# Designing an antibody Fv against a DUF3194 protein

The target was a DUF3194 domain-containing protein from Methanobacteriaceae.

Target sequence: MKKLKSLNQEELDEISDFLSSTAIDYILSKVSSKELLDIDVNIEISYKTELDVDMSIALDFDEFSSCNNELINQTIDISLSALDSFLDSYRE

Starting Fv, numbered sequentially along each chain: VH: QVQLVQSGAEVKKPGASVKVSCKASGYTKIFISAHWVRQAPGQGLEWMGNIFLVVVFTNYAEKFKNRVTMTRDTSISTAYMELSRLRSDDTAVYYCARLKYPRTLSYWGQGTLVTVSS VL: DIVMTQSPLSLPVTPGEPASISCRSSQNTRIPTLGNFLEWYLQKPGQSPQLLIYKASNRFSGVPDRFSGSGSGTDFTLKISRVEAEDVGVYYCFQHFSGPQTFGQGTKVEIK

In silico complex, binder last:
């Protein structure tokens, strides 16, 4: 596996947009629009010697719907797995 | 300059299948997803489904889910839509598109006319 | 499925005059932190659709400022402040909040 090239701020924003878009689309494909009240995807990226990504998701459902951490964990896993492939365009 | 270039027009008989391709050129980064939208002659736009291009995950409109298969080959930047058990009312122009925004321009292919006739 | 209902379906206009197109969704299309999952597309004669407005009110790059979108949740409006001949075509609203994603029926704008 080749190392990441040096990344500028525009490229870091592209990574953040990719993660948030992937997560949002996945969640919306898995839940009913009638149950879901809000999605909050928070992505913190730091790039010093290596790329560090911290991704968290909060879902808000109506009072008669159940939310479980399984969907959140699946979404994070899928998004970070997709990121690995996306990053191939940034490797030297 | 990014272009989505689709495969050429096809004429099919009822009961056959058609596979339409959509190749992205002039763009080195991976699109997140590809969407397929069709338009029968003189009619409006109809969303058929989408596919995530990196992690293969598909969403199909209920109308098509038993007859449509969406796939991709990331090595050649190409998405595919296959529609089986064709009927005459499947005659339409089939578009591929990236409908999602915020940071990239929305892109549509030129469309592929599929004619289903006996 | 979220049904998107456009009005009118046919809109003959005189150049230089305003035009207004309504779109109503059968269900909510808004997430508080993310906004409205509602877009407007124009399909000019013989062309592929092109994006005009995203998140209900944001003009896409290169779209003239005579186009504006408004509304939230279930009721949306596209306005053209002064119609030009190049604005003829079919306008579609589109929701991508819930699968299946859905278009309105289209509004054909033409010069009378």
């Amino acid at each position: 596996m080749k190392k990441l090239k040096s990344l500028n701020q525009e490229e870091l924003d592209e990574i953040s947009d990719f993660l948030s878009s992937t997560a949002i689309d996945y969640i919306l494909s898995k839940v009913s629009s009638k149950e879901l009240l809000d999605i909050d995807v928070n992505i913190e990226i730091s790039y010093k010697t290596e790329l560090d990504v911290d991704m968290s998701i909060a879902l808000d459902f109506d009072e008669f719907s159940s939310c479980n951490n399984e969907l959140i964990n699946q979404t994070i896993d899928i998004s970070l797995s997709a990121l690995d492939s996306f990053l191939d365009s940034y490797r030297e | 300059q990014v272009q989505l270039v689709q495969s050429g027009a096809e004429v099919k008989k009822p009961g056959a299948s058609v596979k339409v391709s959509c190749k992205a050129s002039g763009y080195t980064k991976i699109f997140i997803s590809a969407h397929w939208v069709r338009q029968a002659p003189g009619q409006g736009l109809e969303w058929m489904g989408n596919i995530f291009l990196v992690v293969v995950f598909t969403n199909y409109a209920e109308k098509f889910k038993n007859r449509v298969t969406m796939t991709r080959d990331t090595s050649i930047s190409t998405a595919y839509m296959e529609l089986s058990r064709l009927r005459s009312d499947d005659t339409a122009v089939y578009y591929c598109a990236r409908l999602k925004y915020p940071r990239t321009l929305s892109y549509w292919g030129q469309g592929t006319l599929v004619t289903v006739s006996s | 499925d979220i049904v998107m209902t456009q009005s009118p379906l046919s809109l003959p206009v005189t150049p230089g005059e305003p035009a207004s197109i309504s779109c109503r969704s059968s269900q909510n299309t808004r997430i508080p932190t993310l906004g409205n999952f509602l877009e407007w597309y124009l399909q000019k004669p013989g062309q592929s659709p092109q994006l005009l407005i995203y998140k209900a009110s944001n003009r896409f790059s290169g779209v003239p400022d005579r186009f504006s979108g408004s509304g939230s949740g279930t009721d949306f409006t596209l306005k053209i402040s002064r119609v030009e001949a190049e604005d003829v075509g079919v306008y579609y609203c589109f929701q991508h909040f819930s699968g299946p994603q859905t278009f309105g029926q289209g509004t054909k704008v033409e010069i009378k």

All structures and binding outcomes here were predicted computationally, and none was measured.

## CDR-H2 and the target's helical face

Round 1 tried heavy-chain F52->R / heavy-chain R103->K / light-chain Q27->W, which was predicted to bind far worse than the starting design. Heavy-chain F52 had rested against target T22 and D25, light-chain Q27 had hydrogen-bonded to target S33 and touched K34, and heavy-chain R103 had no stable contact. The variant could not be placed reliably on the target, so the responsible mutation remained unknown.

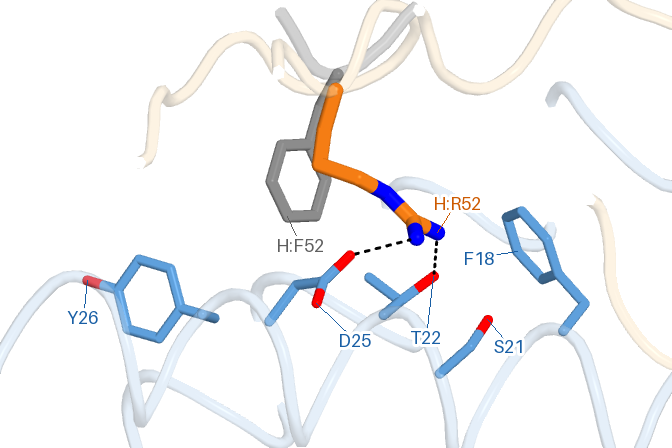
Heavy-chain F52->R near target F18, T22 and D25, with the old side chain gray, the new one orange and target residues blue. Here and below, any dashes link polar atoms that lie close in one sampled model; the text follows the consensus of the predictions, so the two can differ.

In round 2, the modeled complex suggested that heavy-chain F52->L/F57->G loosened binding. The leucine only grazed target D25, and glycine gave up the contacts F57 had made with target Y26, S29 and K30. Heavy-chain K29 and I30 also lost their packing. Removing both rings probably left too little surface against this helix.

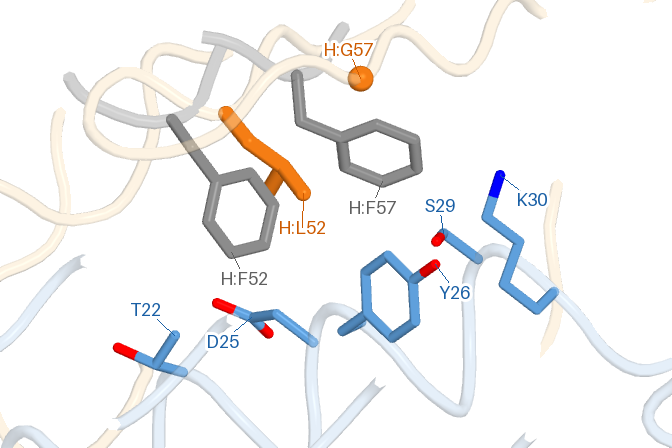
Heavy-chain F52->L/F57->G beside target T22, D25, Y26, S29 and K30.

With heavy-chain V54->Y/V55->L in round 3, predicted binding stayed about the same. Tyrosine traded the valine's contact with target A82 for F18 and F86 while keeping S85, and leucine covered target I78 and A82 as before. Heavy-chain K29 and I30 lost their packing on target E14 and F86, perhaps offsetting the new aromatic contacts. Neither mutation was kept.

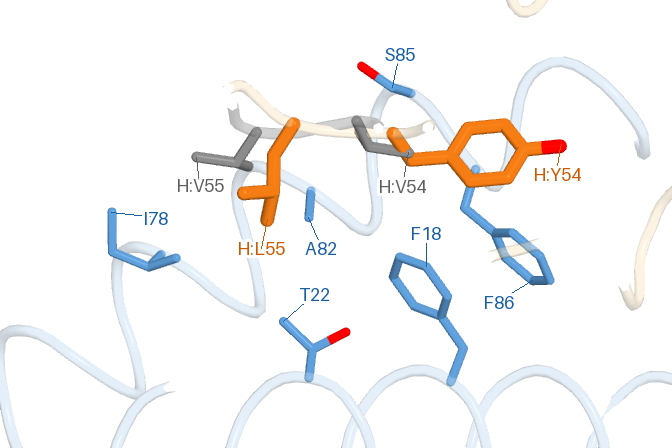
Heavy-chain V54->Y/V55->L among target F18, I78, A82, S85 and F86.

## The light-chain loops and neighboring heavy-chain sites

For round 4's light-chain F37->P/F97->E variant, computed affinity fell. F37 had covered target I24 and L28, and F97 had covered target L28 and S33. No trustworthy complex emerged, but a proline and a charged glutamate were plausibly poor partners for that hydrophobic patch.

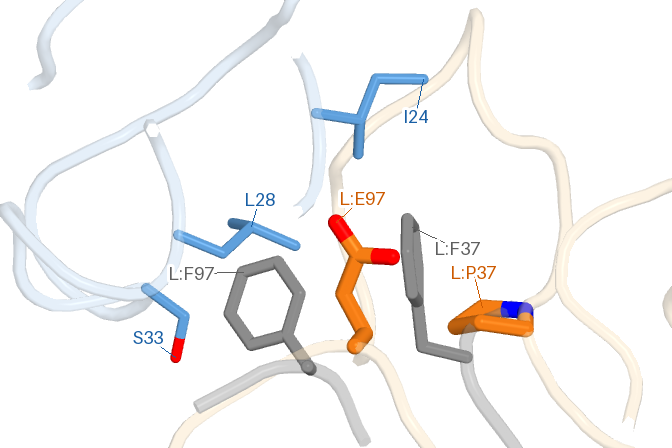
Light-chain F37->P/F97->E next to target I24, L28 and S33.

The round 5 binder, bearing heavy-chain I32->K / heavy-chain R103->L / light-chain T33->I, was expected to stick less well than the best design so far. Heavy-chain I32 had leaned on target F18, while light-chain T33 had hydrogen-bonded to target D38 and the backbone of I39. The variant's placement was uncertain. Putting a charge beside F18 or removing the threonine hydroxyl could each have hurt.

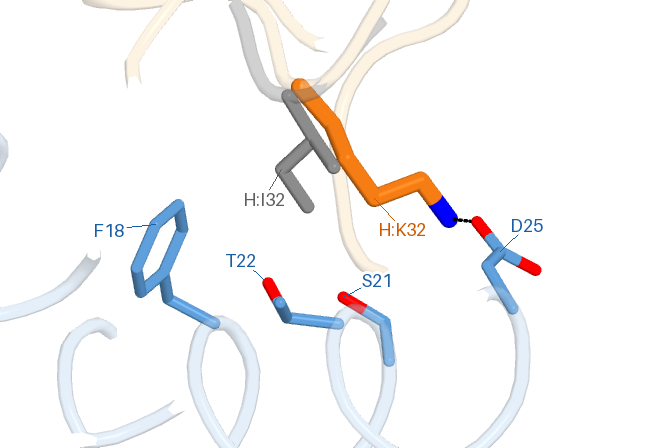
Heavy-chain I32->K near target F18, S21, T22 and D25.

Given heavy-chain I30->L / light-chain Q27->R in round 6, the binder was predicted to bind no differently. Leucine only brushed target F86, where isoleucine had packed, and arginine kept the hydrogen bond to target S33 but lost contact with K34. Both positions seemed tolerant, and the starting design remained the best.

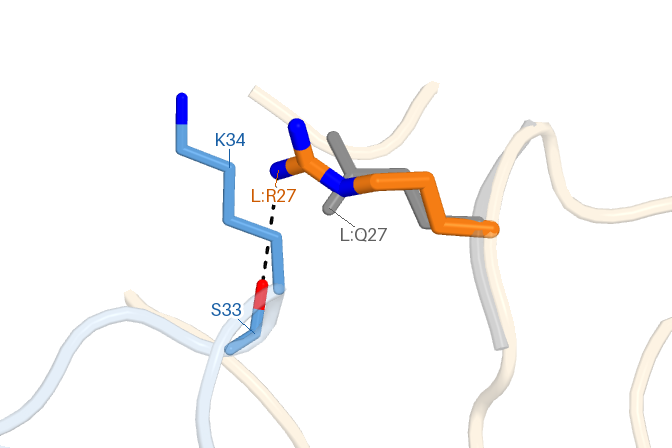
Light-chain Q27->R beside target S33 and K34.

Modeling in round 7 suggested that heavy-chain F57->W / light-chain L34->Y / light-chain F37->L left binding essentially unchanged. Tryptophan kept target Y26 and S29 and exchanged K30 for D25, while tyrosine sat on target I24 as leucine had. The new leucine at light-chain 37 made only faint contact with target L28, but light-chain I31 now reached that residue, possibly compensating. The set was not carried forward.

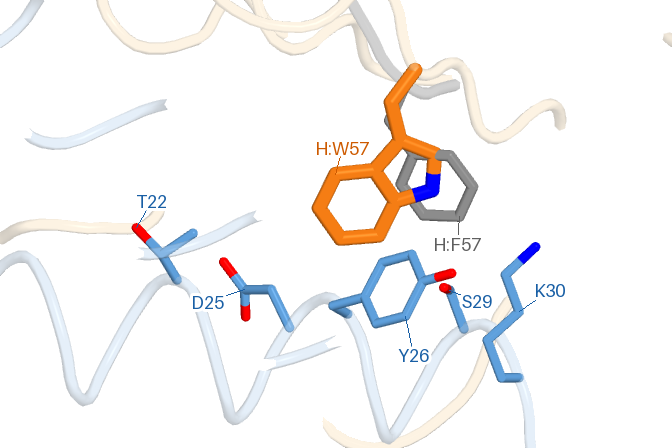
Heavy-chain F57->W alongside target D25, Y26, S29 and K30.

When light-chain F37->W was introduced alone in round 8, predicted binding weakened. Phenylalanine had nestled against target I24 and L28, whereas tryptophan just skimmed I24. A new contact between heavy-chain R103 and target D25 did not make up for it. The larger ring apparently fitted this patch poorly, despite being hydrophobic.

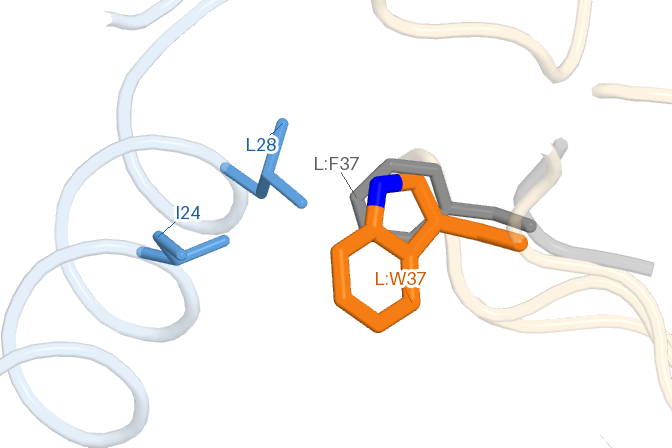
Light-chain F37->W next to target I24 and L28.

For heavy-chain V55->I/P102->L in round 9, computed affinity stayed level. Isoleucine held target A82 but lost I78, and leucine lightly touched target S21, where proline had made no lasting contact. Hydrogen bonds appeared from the heavy-chain Y101 backbone to target S21 and from light-chain S98 to target S33, without a net benefit. The starting design stayed in place.

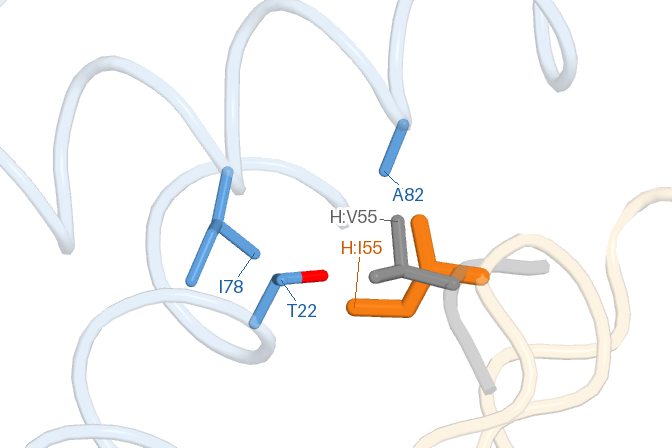
Heavy-chain V55->I near target T22, I78 and A82.

## The CDR1 loops and the acidic edges

Round 10's binder, carrying heavy-chain K29->R / light-chain P32->R / light-chain G99->L, was predicted to stick better than the best design so far. Heavy-chain R29 kept the lysine's salt bridge to target E14 and added packing against F86, S89 and Y90. Light-chain P32 had simply rested on target D38, whereas arginine also formed salt bridges with D38 and D60 and a backbone-to-backbone hydrogen bond with target L37. Light-chain L99 reached target S29, which glycine had not.

Arginine's long side chain and broad charged tip probably suited both acidic edges, and unlike proline it has a backbone NH to donate. The individual contributions could not be separated, and all three mutations were carried forward.

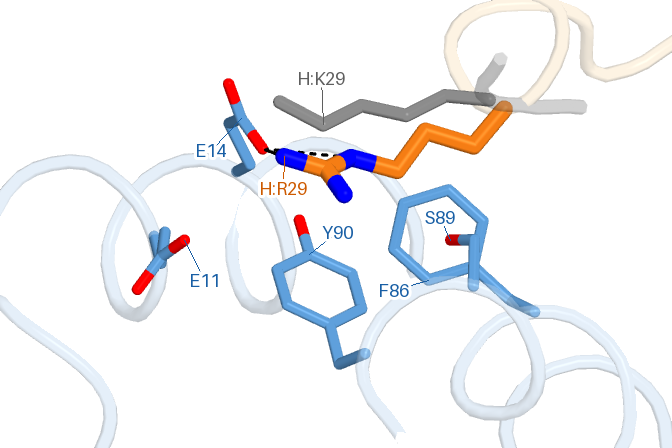
Heavy-chain K29->R among target E11, E14, F86, S89 and Y90.

Given light-chain T33->S in round 11, the binder was expected to bind about equally well. Serine preserved the backbone and side-chain hydrogen bonds to target D38, suggesting that the threonine's methyl group mattered little. Threonine was retained.

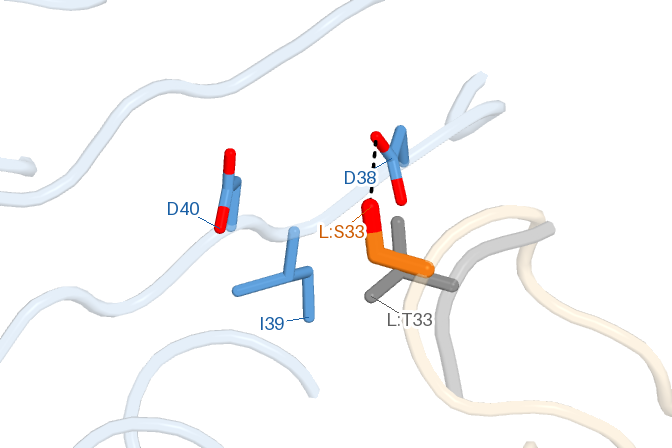
Light-chain T33->S beside target D38, I39 and D40.

In round 12, the model indicated that heavy-chain R29->H / heavy-chain F31->Y / light-chain F37->N loosened binding. Histidine still touched target F86 and Y90 and hydrogen-bonded to S89 and Y90, but the E14 salt bridge was gone. Asparagine abandoned target I24 and L28, and neither residue at heavy-chain 31 engaged the target. Light-chain R32 also lost its backbone hydrogen bond. The missing charge and the uncovered hydrophobic patch were both plausible causes.

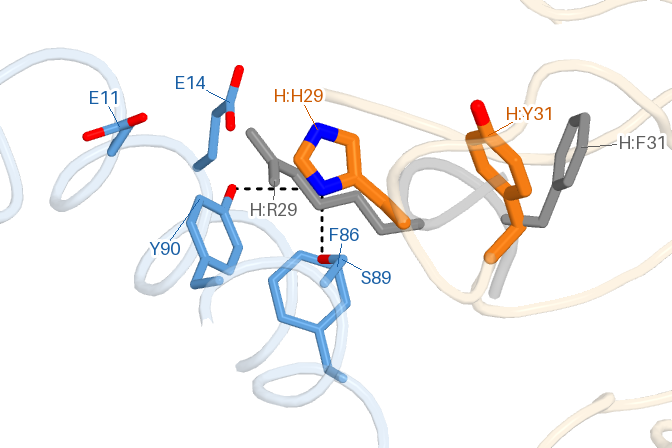
Heavy-chain R29->H/F31->Y near target E11, E14, F86, S89 and Y90.

## The CDR3 loops and the surrounding contacts

With heavy-chain P102->H introduced in round 13, predicted binding improved. Neither proline nor histidine made a stable target contact. Elsewhere, heavy-chain I30 regained target F86 and heavy-chain Y27 lost a hydrogen bond to target E14. These contacts did not explain the gain, although replacing proline may have let CDR-H3 settle differently. The mutation joined the best design so far.

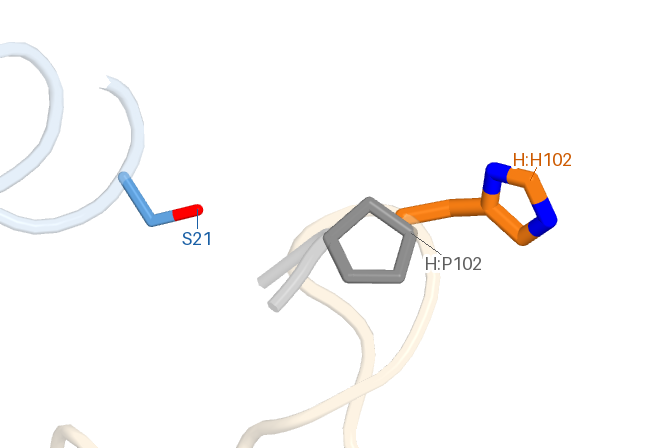
Heavy-chain P102->H near target S21.

For the light-chain F97->L variant of round 14, computed affinity held steady. Leucine covered target L28 and S33 just as phenylalanine had, so this site seemed not to require an aromatic ring. Phenylalanine stayed.

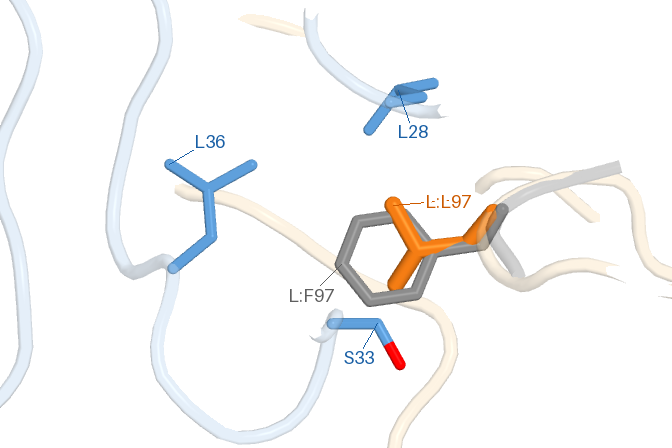
Light-chain F97->L beside target L28, S33 and L36.

The round 15 binder, with heavy-chain T28->H / heavy-chain N59->D / light-chain R32->V, was predicted to stick worse than the best design so far. The heavy-chain positions only grazed target S89 and S29, respectively, both before and after. Valine, however, lost the arginine's salt bridges to target D38 and D60 and its backbone hydrogen bond to L37. That was the likeliest cause, though it was not tested alone.

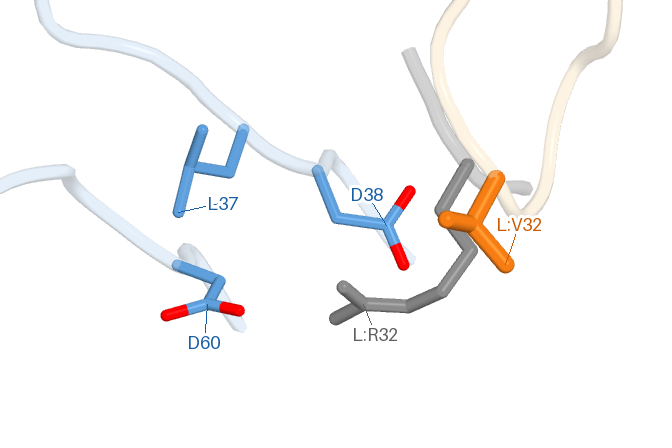
Light-chain R32->V next to target L37, D38 and D60.

Given heavy-chain F52->H/V54->Y in round 16, the binder was predicted to bind better. Histidine gave up the phenylalanine's contact with target D25, but kept T22, hydrogen-bonded to it and reached F18. Tyrosine added target F86 to the valine's contacts with F18, A82 and S85. Heavy-chain F57 picked up target D25, and heavy-chain Y27 engaged E14 again.

Both mutations were kept. V54->Y had brought no predicted gain with V55->L in round 3, so the improvement may have depended on histidine, the pairing or the changed background.

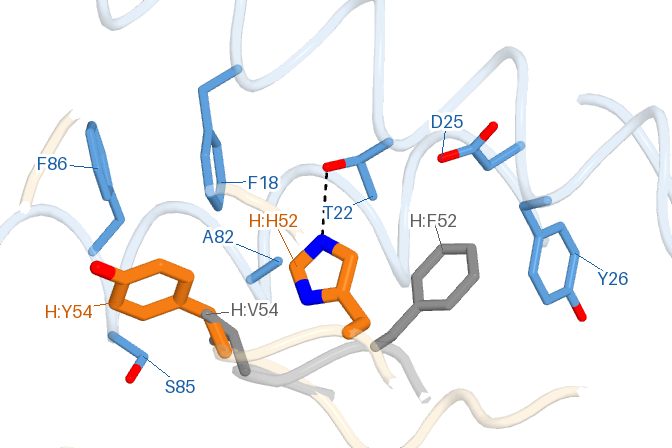
Heavy-chain F52->H/V54->Y among target F18, T22, D25, A82, S85 and F86.

## The whole interface

The best design overall carried heavy-chain K29->R/F52->H/V54->Y/P102->H and light-chain P32->R/G99->L. It was predicted to bind far better than the start, with a confidently modeled interface.

Final sequence: VH: QVQLVQSGAEVKKPGASVKVSCKASGYTRIFISAHWVRQAPGQGLEWMGNIHLYVVFTNYAEKFKNRVTMTRDTSISTAYMELSRLRSDDTAVYYCARLKYHRTLSYWGQGTLVTVSS VL: DIVMTQSPLSLPVTPGEPASISCRSSQNTRIRTLGNFLEWYLQKPGQSPQLLIYKASNRFSGVPDRFSGSGSGTDFTLKISRVEAEDVGVYYCFQHFSLPQTFGQGTKVEIK

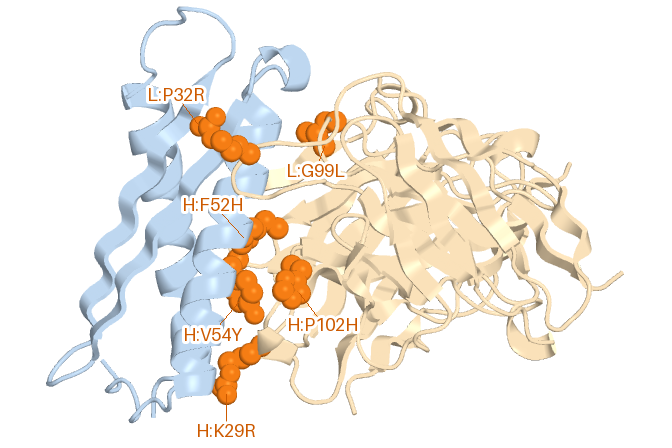
The final complex, with the target pale blue, the binder pale orange and side chains that differ from the start as orange spheres.

The predictions favored arginine at both acidic edges. Light-chain R32 paired with target D38 and D60, beside a small hydroxyl side chain at light-chain 33 that hydrogen-bonded to D38. Heavy-chain R29 packed against target S89 and Y90 and, in the final model, paired with E11 rather than E14, despite the like charge of target K5 nearby.

Across the helices, the models favored rings: histidine at heavy-chain 52 for target F18 and T22, tyrosine at 54 for F18 and F86, and phenylalanine or tryptophan at 57 for Y26 and S29. Aliphatic side chains suited heavy-chain 32 against target F18, heavy-chain 55 against A82 and light-chain 99 against S29. The target's I24/L28 patch was best served by moderately sized hydrophobes, with phenylalanine at light-chain 37 and phenylalanine or leucine at 97. Histidine was preferred to proline at heavy-chain 102, for no clear reason.

The clearest thing to avoid was tryptophan at light-chain 37. On evidence from combined mutations only, the predictions also disfavored removing either edge arginine, stripping the CDR-H2 rings, and placing charged or polar side chains against the I24/L28 patch.